Biochemist: The target is a response regulator from Pedobacter: MDLHLENMHQVILIDDDPTHHYLAEALIKHHKVLEDYRSYIDPKAALIDLVDAYYTTGQLPDIILLDLNMPGVSGWEFLEMFENLRALINKDIKVFIVTSSIDPNDKAKSQFYSAVKGFYSKPLSSEILKAVASSSSEK

The starting nanobody, numbered sequentially along its chain, is: QVQLQESGGGLVQAGGSLRLSCAASGSISSNNLMTWYRQAPGKQREWVATMFSNGFTLYASSVEGRFTLSRDNAKNTVYLQMNSLKPEDTAVYYCNLAVNRRDYWGQGTQVTVSS

The predicted pose of the binder on its target:
Amino acid sequence: MDLHLENMHQVILIDDDPTHHYLAEALIKHHKVLEDYRSYIDPKAALIDLVDAYYTTGQLPDIILLDLNMPGVSGWEFLEMFENLRALINKDIKVFIVTSSIDPNDKAKSQFYSAVKGFYSKPLSSEILKAVASSSSEK
Amino acid sequence: QVQLQESGGGLVQAGGSLRLSCAASGSISSNNLMTWYRQAPGKQREWVATMFSNGFTLYASSVEGRFTLSRDNAKNTVYLQMNSLKPEDTAVYYCNLAVNRRDYWGQGTQVTVSS
Repeated sequence: MDLHLENMHQVILIDDDPTHHYLAEALIKHHKVLEDYRSYIDPKAALIDLVDAYYTTGQLPDIILLDLNMPGVSGWEFLEMFENLRALINKDIKVFIVTSSIDPNDKAKSQFYSAVKGFYSKPLSSEILKAVASSSSEK
Repeated sequence: QVQLQESGGGLVQAGGSLRLSCAASGSISSNNLMTWYRQAPGKQREWVATMFSNGFTLYASSVEGRFTLSRDNAKNTVYLQMNSLKPEDTAVYYCNLAVNRRDYWGQGTQVTVSS
């Protein structure tokens, strides 16, 4: 698949591991995709920003890259709350799980969330970025 | 159709507490958000706190640690417990229910915090 992307996608990364944020930023900048990039160590902070944007600016992301295993608010708890918010907005915000989990039940469980469009193993890679970019261009 | 009724506002001294209520009429689908906003005269509406249908809560940084949301499902009512009130909390407080790609507003309740 040809991913000659002009970086028009707004992306957020939600992952409690700062090393993964450094990797993700480097890959995104190297491939010149997903130019409008934000990162969150704390999924609660991401939710606050999403709710605020919904009620104020309407400037919501196109793509969420989401880890599952996070202290405090897990990726699953994030998805539950995000599903509430997503049902109320008209923008098709797509979630891609990028996680260290090897539990096959996690992949199966993710399929019950309509916003989830992919399930990938860490670490983030050029292959995953290409898959995310091509998937997010479709409805 | 959904109707919202706020109550519990009033005049209180700085450092005091108030509990606001937002009661929703009728049956509400499971995917909803109940949100408190506030607006002081001449200022833009400010987001205060949101409760998700699963009970998770979010707060604006200006009120976190002082305000607490809770819910009574039997009464279809969300409460905003406001502690350690400051004069800058003075505003009309509105509740909002977002459901089925629509949002409904209450009429507002005045909170005035005197020094």

Structural biologist: All structures and binding effects here are computed, not measured.

Biochemist: In the binder's CDR1, L33 packs against target L85 and L88. Does L33→I lose or gain affinity?

Structural biologist: It is predicted to lose affinity. No reliable pose emerges, but isoleucine's branching near the backbone may fit poorly in this sequence.

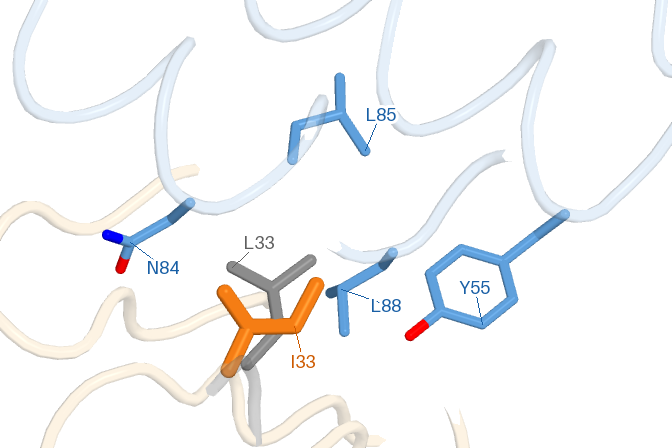
L33→I overlaid on the parent's pose near target Y55, N84, L85 and L88, with the old side chain gray, the new orange and target residues blue. Dashes in these pictures mark polar contacts in a single prediction; only those that persist from model to model count as bonds in the text.

Biochemist: A98 in CDR3 grazes target Y54, Y55 and L88. Does A98→Q favor binding or disfavor it?

Structural biologist: It disfavors predicted binding, leaving the pose uncertain. Glutamine may be too long and polar for that largely hydrophobic patch.

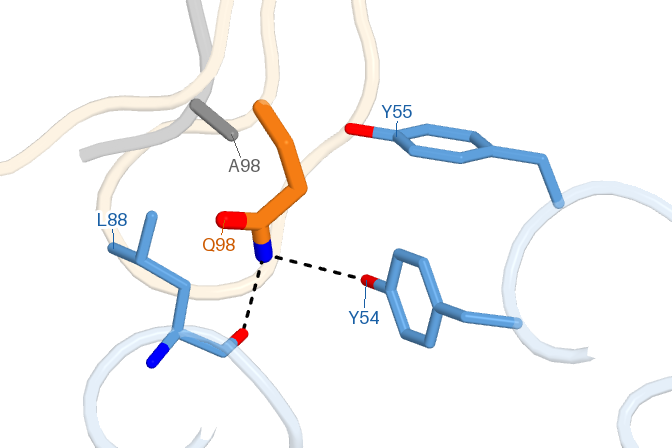
A98→Q with target Y54, Y55 and L88.

Biochemist: In CDR2, F52 rests on target M81 and N84, and F56 on M81. CDR3's N96 packs against and hydrogen-bonds to target Y55. Is F52→L + F56→K + N96→D bad news?

Structural biologist: Yes, modelled binding suffers badly, with no dependable pose. Removing aromatic rings and putting charges against nonpolar surface could both hurt, but their effects aren't separated.

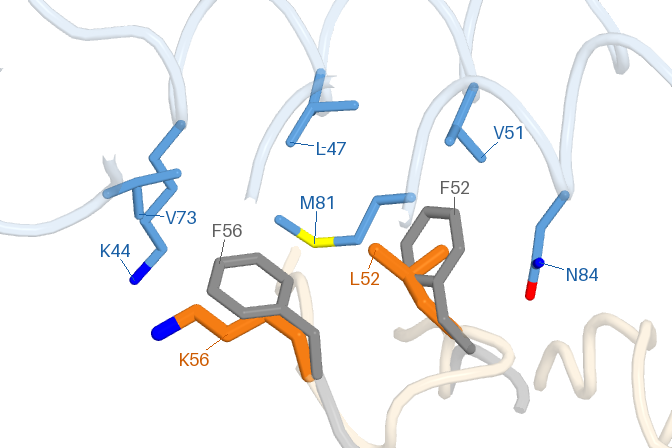
F52→L + F56→K overlaid on the parent's pose near target L47, V73, M81 and N84.

Biochemist: Y59 in CDR2 only brushes target I48. Is Y59→F a downgrade from the parent sequence?

Structural biologist: Yes, a predicted downgrade, and the binder's placement is unclear. Only a hydroxyl disappears, and that faint contact doesn't explain the loss.

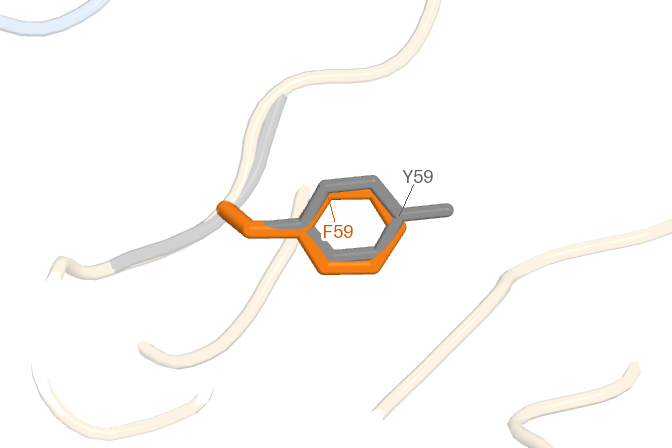
Y59→F overlaid on the parent's pose, with no target residue close enough to draw.

Biochemist: CDR1's N32 grazes target N84, F56 packs against target M81, and CDR3's N100 skims target L88. Should N32→D + F56→D + N100→G bind worse?

Structural biologist: Yes, it is expected to bind far worse, and has no convincing pose. Trading a ring for a carboxylate beside methionine is a plausible cause, though the other substitutions may contribute.

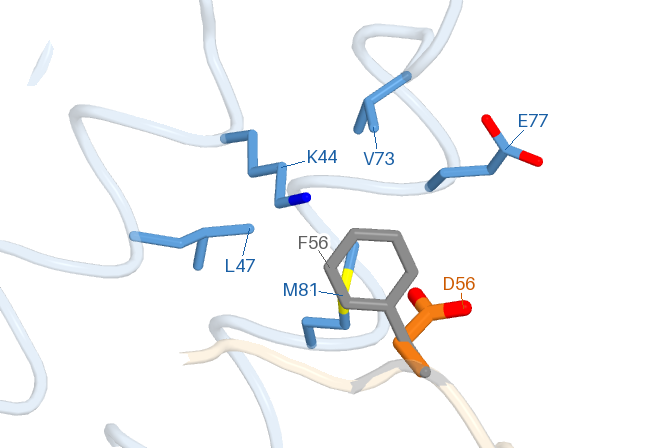
F56→D overlaid on the parent's pose near target V73, E77 and M81.

Biochemist: Back to binder L33, against target L85 and L88. Does L33→F impair binding?

Structural biologist: Yes, computed binding is impaired. The new contacts are uncertain, but the rigid ring may be too bulky for this space.

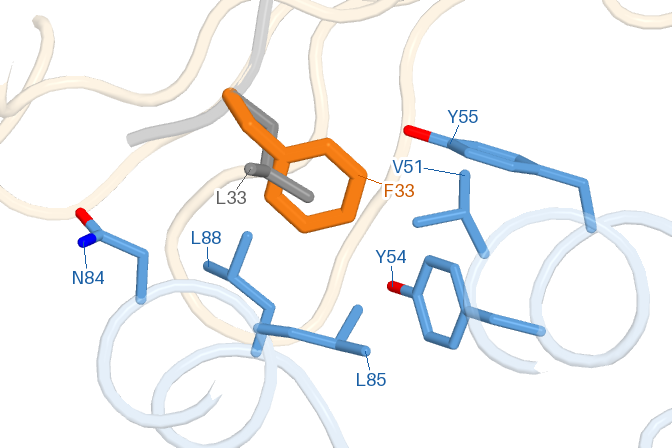
L33→F with target Y55, N84, L85 and L88.

Biochemist: CDR2's L58 lies against K44, L47 and I48 on a target helix. Does L58→A lose or gain affinity?

Structural biologist: It loses a great deal of predicted affinity, with no trustworthy pose. Alanine is probably too short to cover that surface.

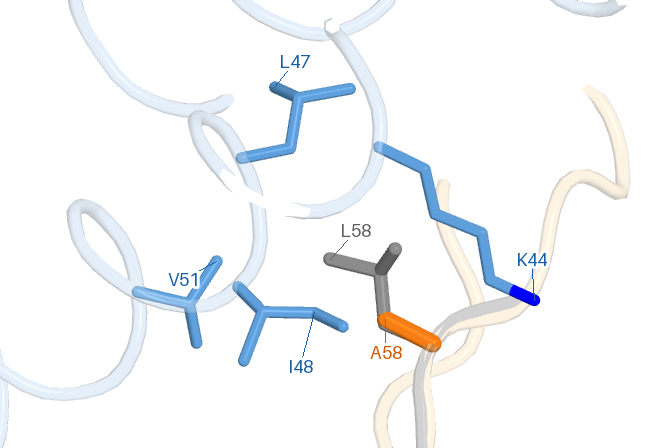
L58→A overlaid on the parent's pose near target K44, L47, I48 and V51.

Biochemist: V99 in CDR3 hardly reaches target L88. Does V99→F favor binding or disfavor it?

Structural biologist: Neither, the predictions suggest. Phenylalanine also just skims L88, so it probably buries little extra surface. Valine stays.

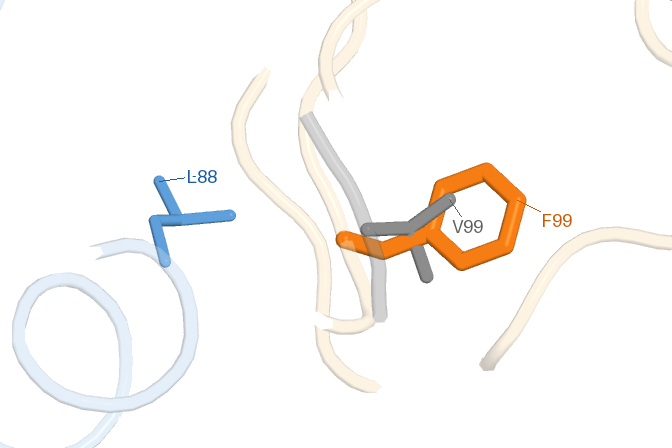
V99→F with target L88.

Biochemist: In CDR2, T57 has no stable contact, L58 meets target K44, L47 and I48, and Y59 brushes I48. Is T57→P + L58→Y + Y59→M bad news?

Structural biologist: Yes, predicted binding falls sharply and the pose is unresolved. Proline might distort the backbone, or tyrosine crowd the target helix, but no single substitution can be blamed.

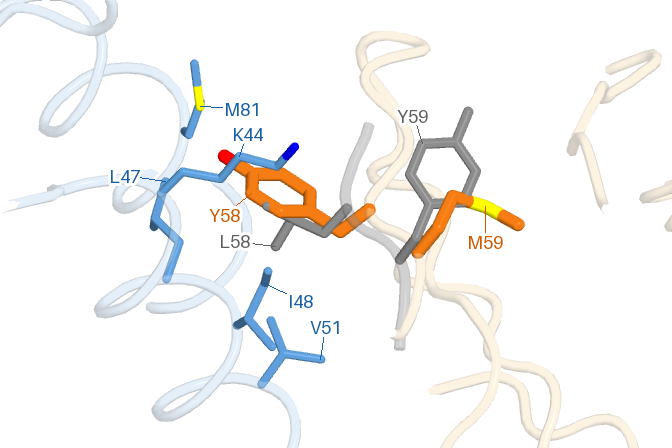
L58→Y + Y59→M with target K44, L47, I48, V51 and M81.

Biochemist: Binder L33 still meets target L85 and L88, and L58 target K44, L47 and I48, while CDR3's D103 has no lasting contact. Is L33→I + L58→I + D103→P a downgrade?

Structural biologist: No, a predicted upgrade, and it becomes the parent sequence. I33 packs against target N84 and L85, I58 keeps leucine's partners and adds target V51, and P103 makes no stable contact. Since L33→I alone is unfavorable, its effect seems to depend on context, perhaps on proline shaping CDR3.

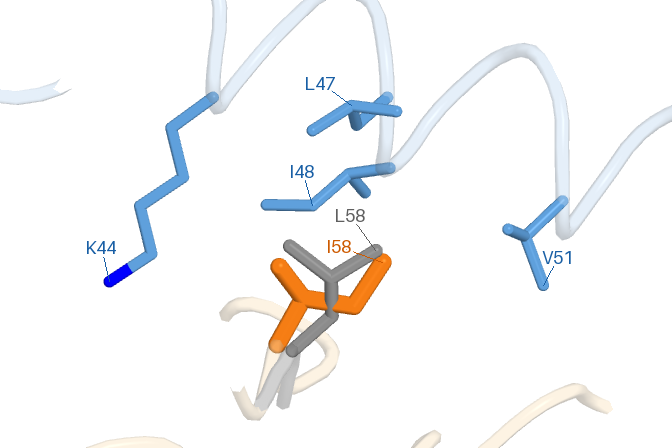
L58→I with target K44, L47, I48 and V51.

Biochemist: Binder F56 now rests on target V73 and M81. Should the F56→M variant bind worse?

Structural biologist: No, about the same by computation, so phenylalanine stays. M56 meets target E77 and M81, binder I58 trades target I48 for M81, and binder P103 reaches target Y55. A flexible hydrophobic side chain apparently serves about as well.

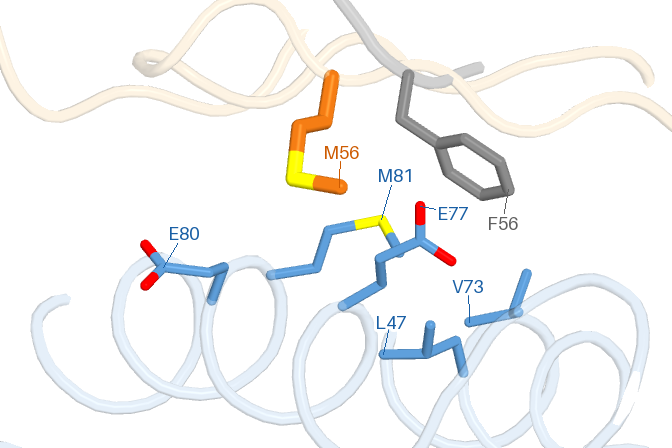
F56→M with target V73, E77 and M81.

Biochemist: R102 in CDR3 has no persistent target contact. Does R102→Y impair binding?

Structural biologist: No, modelled binding is left intact. Tyrosine doesn't engage the target either, which probably explains it. Arginine stays.

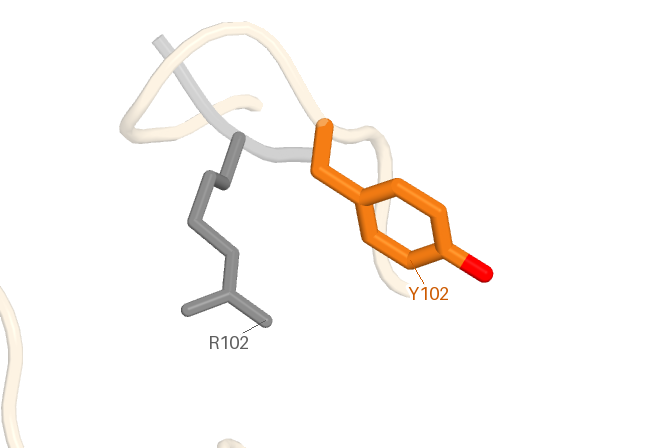
R102→Y, with no target residue near enough to show.

Biochemist: Binder I58 contacts target K44, L47, I48 and V51. Does the reversion I58→L lose or gain affinity?

Structural biologist: Neither is predicted, and isoleucine stays. L58 meets target K44, L47 and M81, while binder Y37 loses its packing against target Y55. Either isomer seems adequate, so L58→I alone is unlikely to explain the earlier gain.

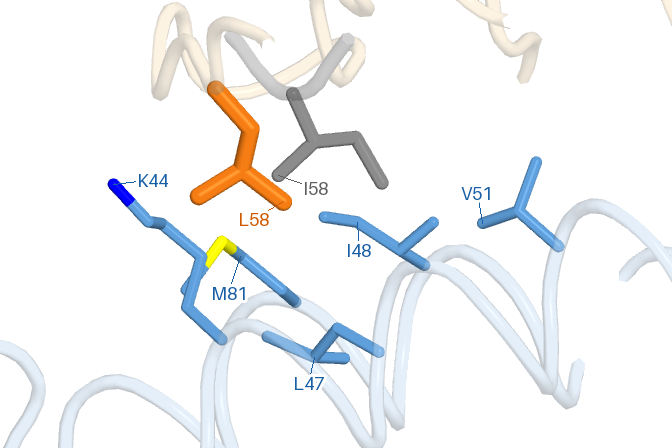
I58→L with target K44, L47, I48, V51 and M81.

Biochemist: N32 in CDR1 only grazes target N84. Does N32→G favor binding or disfavor it?

Structural biologist: It strongly favors predicted binding and joins the parent sequence. Glycine still just grazes N84, but elsewhere binder R45, F52 and A98 gain packing against target Y55, L47 and A87, respectively. Binder N31 loses its hydrogen bond to target N84. Glycine's backbone freedom may let the nanobody settle more snugly.

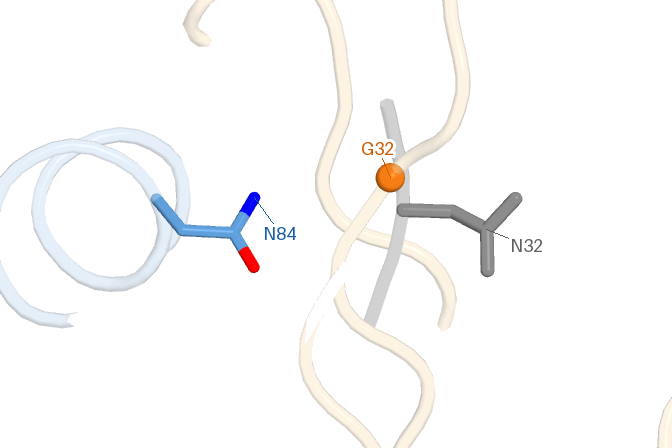
N32→G with target N84.

Biochemist: In CDR2, S53 has a backbone hydrogen bond with target N84, and N54 brushes target E80 and M81. CDR3's V99 skims target A87. Is S53→G + N54→Y + V99→L bad news?

Structural biologist: Yes, computed binding suffers greatly. G53 and Y54 hold no stable contacts, L99 grazes target N84, and binder A98 loses target A87. Binder N31 gains a backbone hydrogen bond with target N84, and R101 a salt bridge with target E83, but these apparently cannot offset a loosened CDR2.

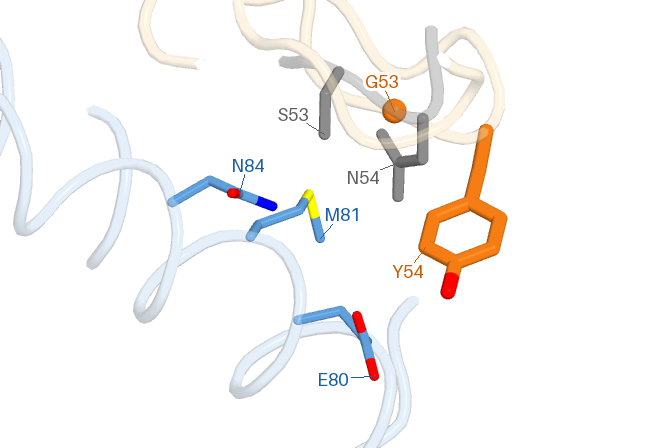
S53→G + N54→Y with target E80, M81 and N84.

Biochemist: Binder F52 sits against target L47, M81 and N84. Is F52→A a downgrade?

Structural biologist: Yes, a large predicted downgrade, without a credible pose. Removing the ring probably leaves a cavity where it bridges those helical residues.

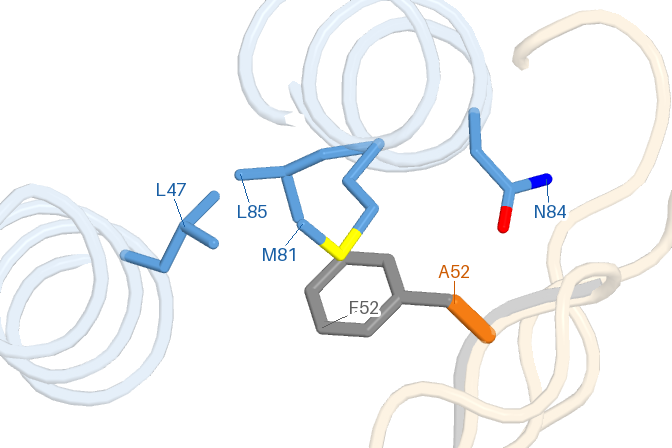
F52→A overlaid on the parent's pose near target L47, M81, N84 and L85.

Biochemist: R101 in CDR3 makes only glancing contact with target A87. Should R101→L bind worse than the parent sequence?

Structural biologist: No, it is expected to bind better, and it is kept. Leucine packs against A87, whose methyl group probably suits a nonpolar partner better than a charged one.

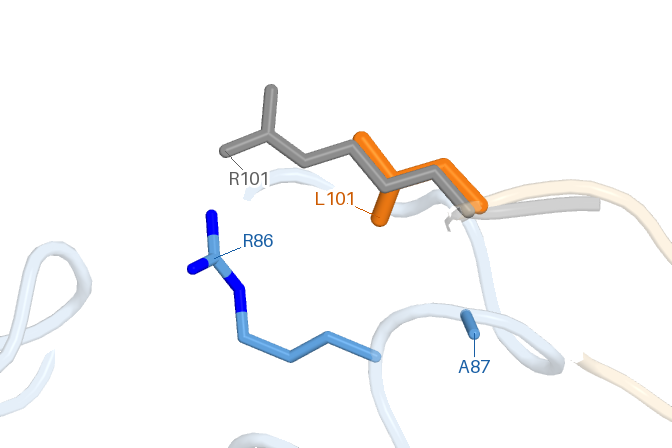
R101→L with target R86 and A87.

Biochemist: Which design comes out best overall?

Structural biologist: The one carrying N32→G + L33→I + L58→I + R101→L + D103→P. It has a confidently modelled interface and is predicted to bind far better than the start: QVQLQESGGGLVQAGGSLRLSCAASGSISSNGIMTWYRQAPGKQREWVATMFSNGFTIYASSVEGRFTLSRDNAKNTVYLQMNSLKPEDTAVYYCNLAVNLRPYWGQGTQVTVSS

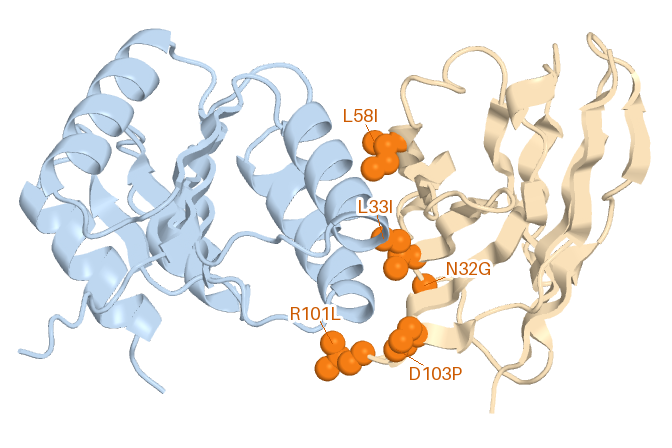
The whole final complex, with the target pale blue, the binder pale orange and side chains that differ from the start as orange spheres.

Biochemist: What does this target want from a binder?

Structural biologist: The predictions favor hydrophobic coverage of its helices. In CDR2, that means phenylalanine at 52 against target L47, M81 and N84, phenylalanine or methionine at 56 against target M81, and isoleucine or leucine at 58 against target K44 and L47. They also favor glycine at binder position 32, small A98 against target A87 and L88, and leucine at 101 against A87. Binder I33 and P103 are supported only in combination.

In the final model, framework residues T35, Y37, R45, W47 and W105 surround target Y55, though no variant tests them. Binder N96 hydrogen-bonds to that tyrosine, binder S53 to target N84, and binder E64 forms a salt bridge with target K44.

The predictions argue against alanine at binder positions 52 or 58, phenylalanine at 33 or 59, and glutamine at 98. Charges at 56 and remodelling of 53 and 54 also look risky, although that evidence comes only from combined substitutions.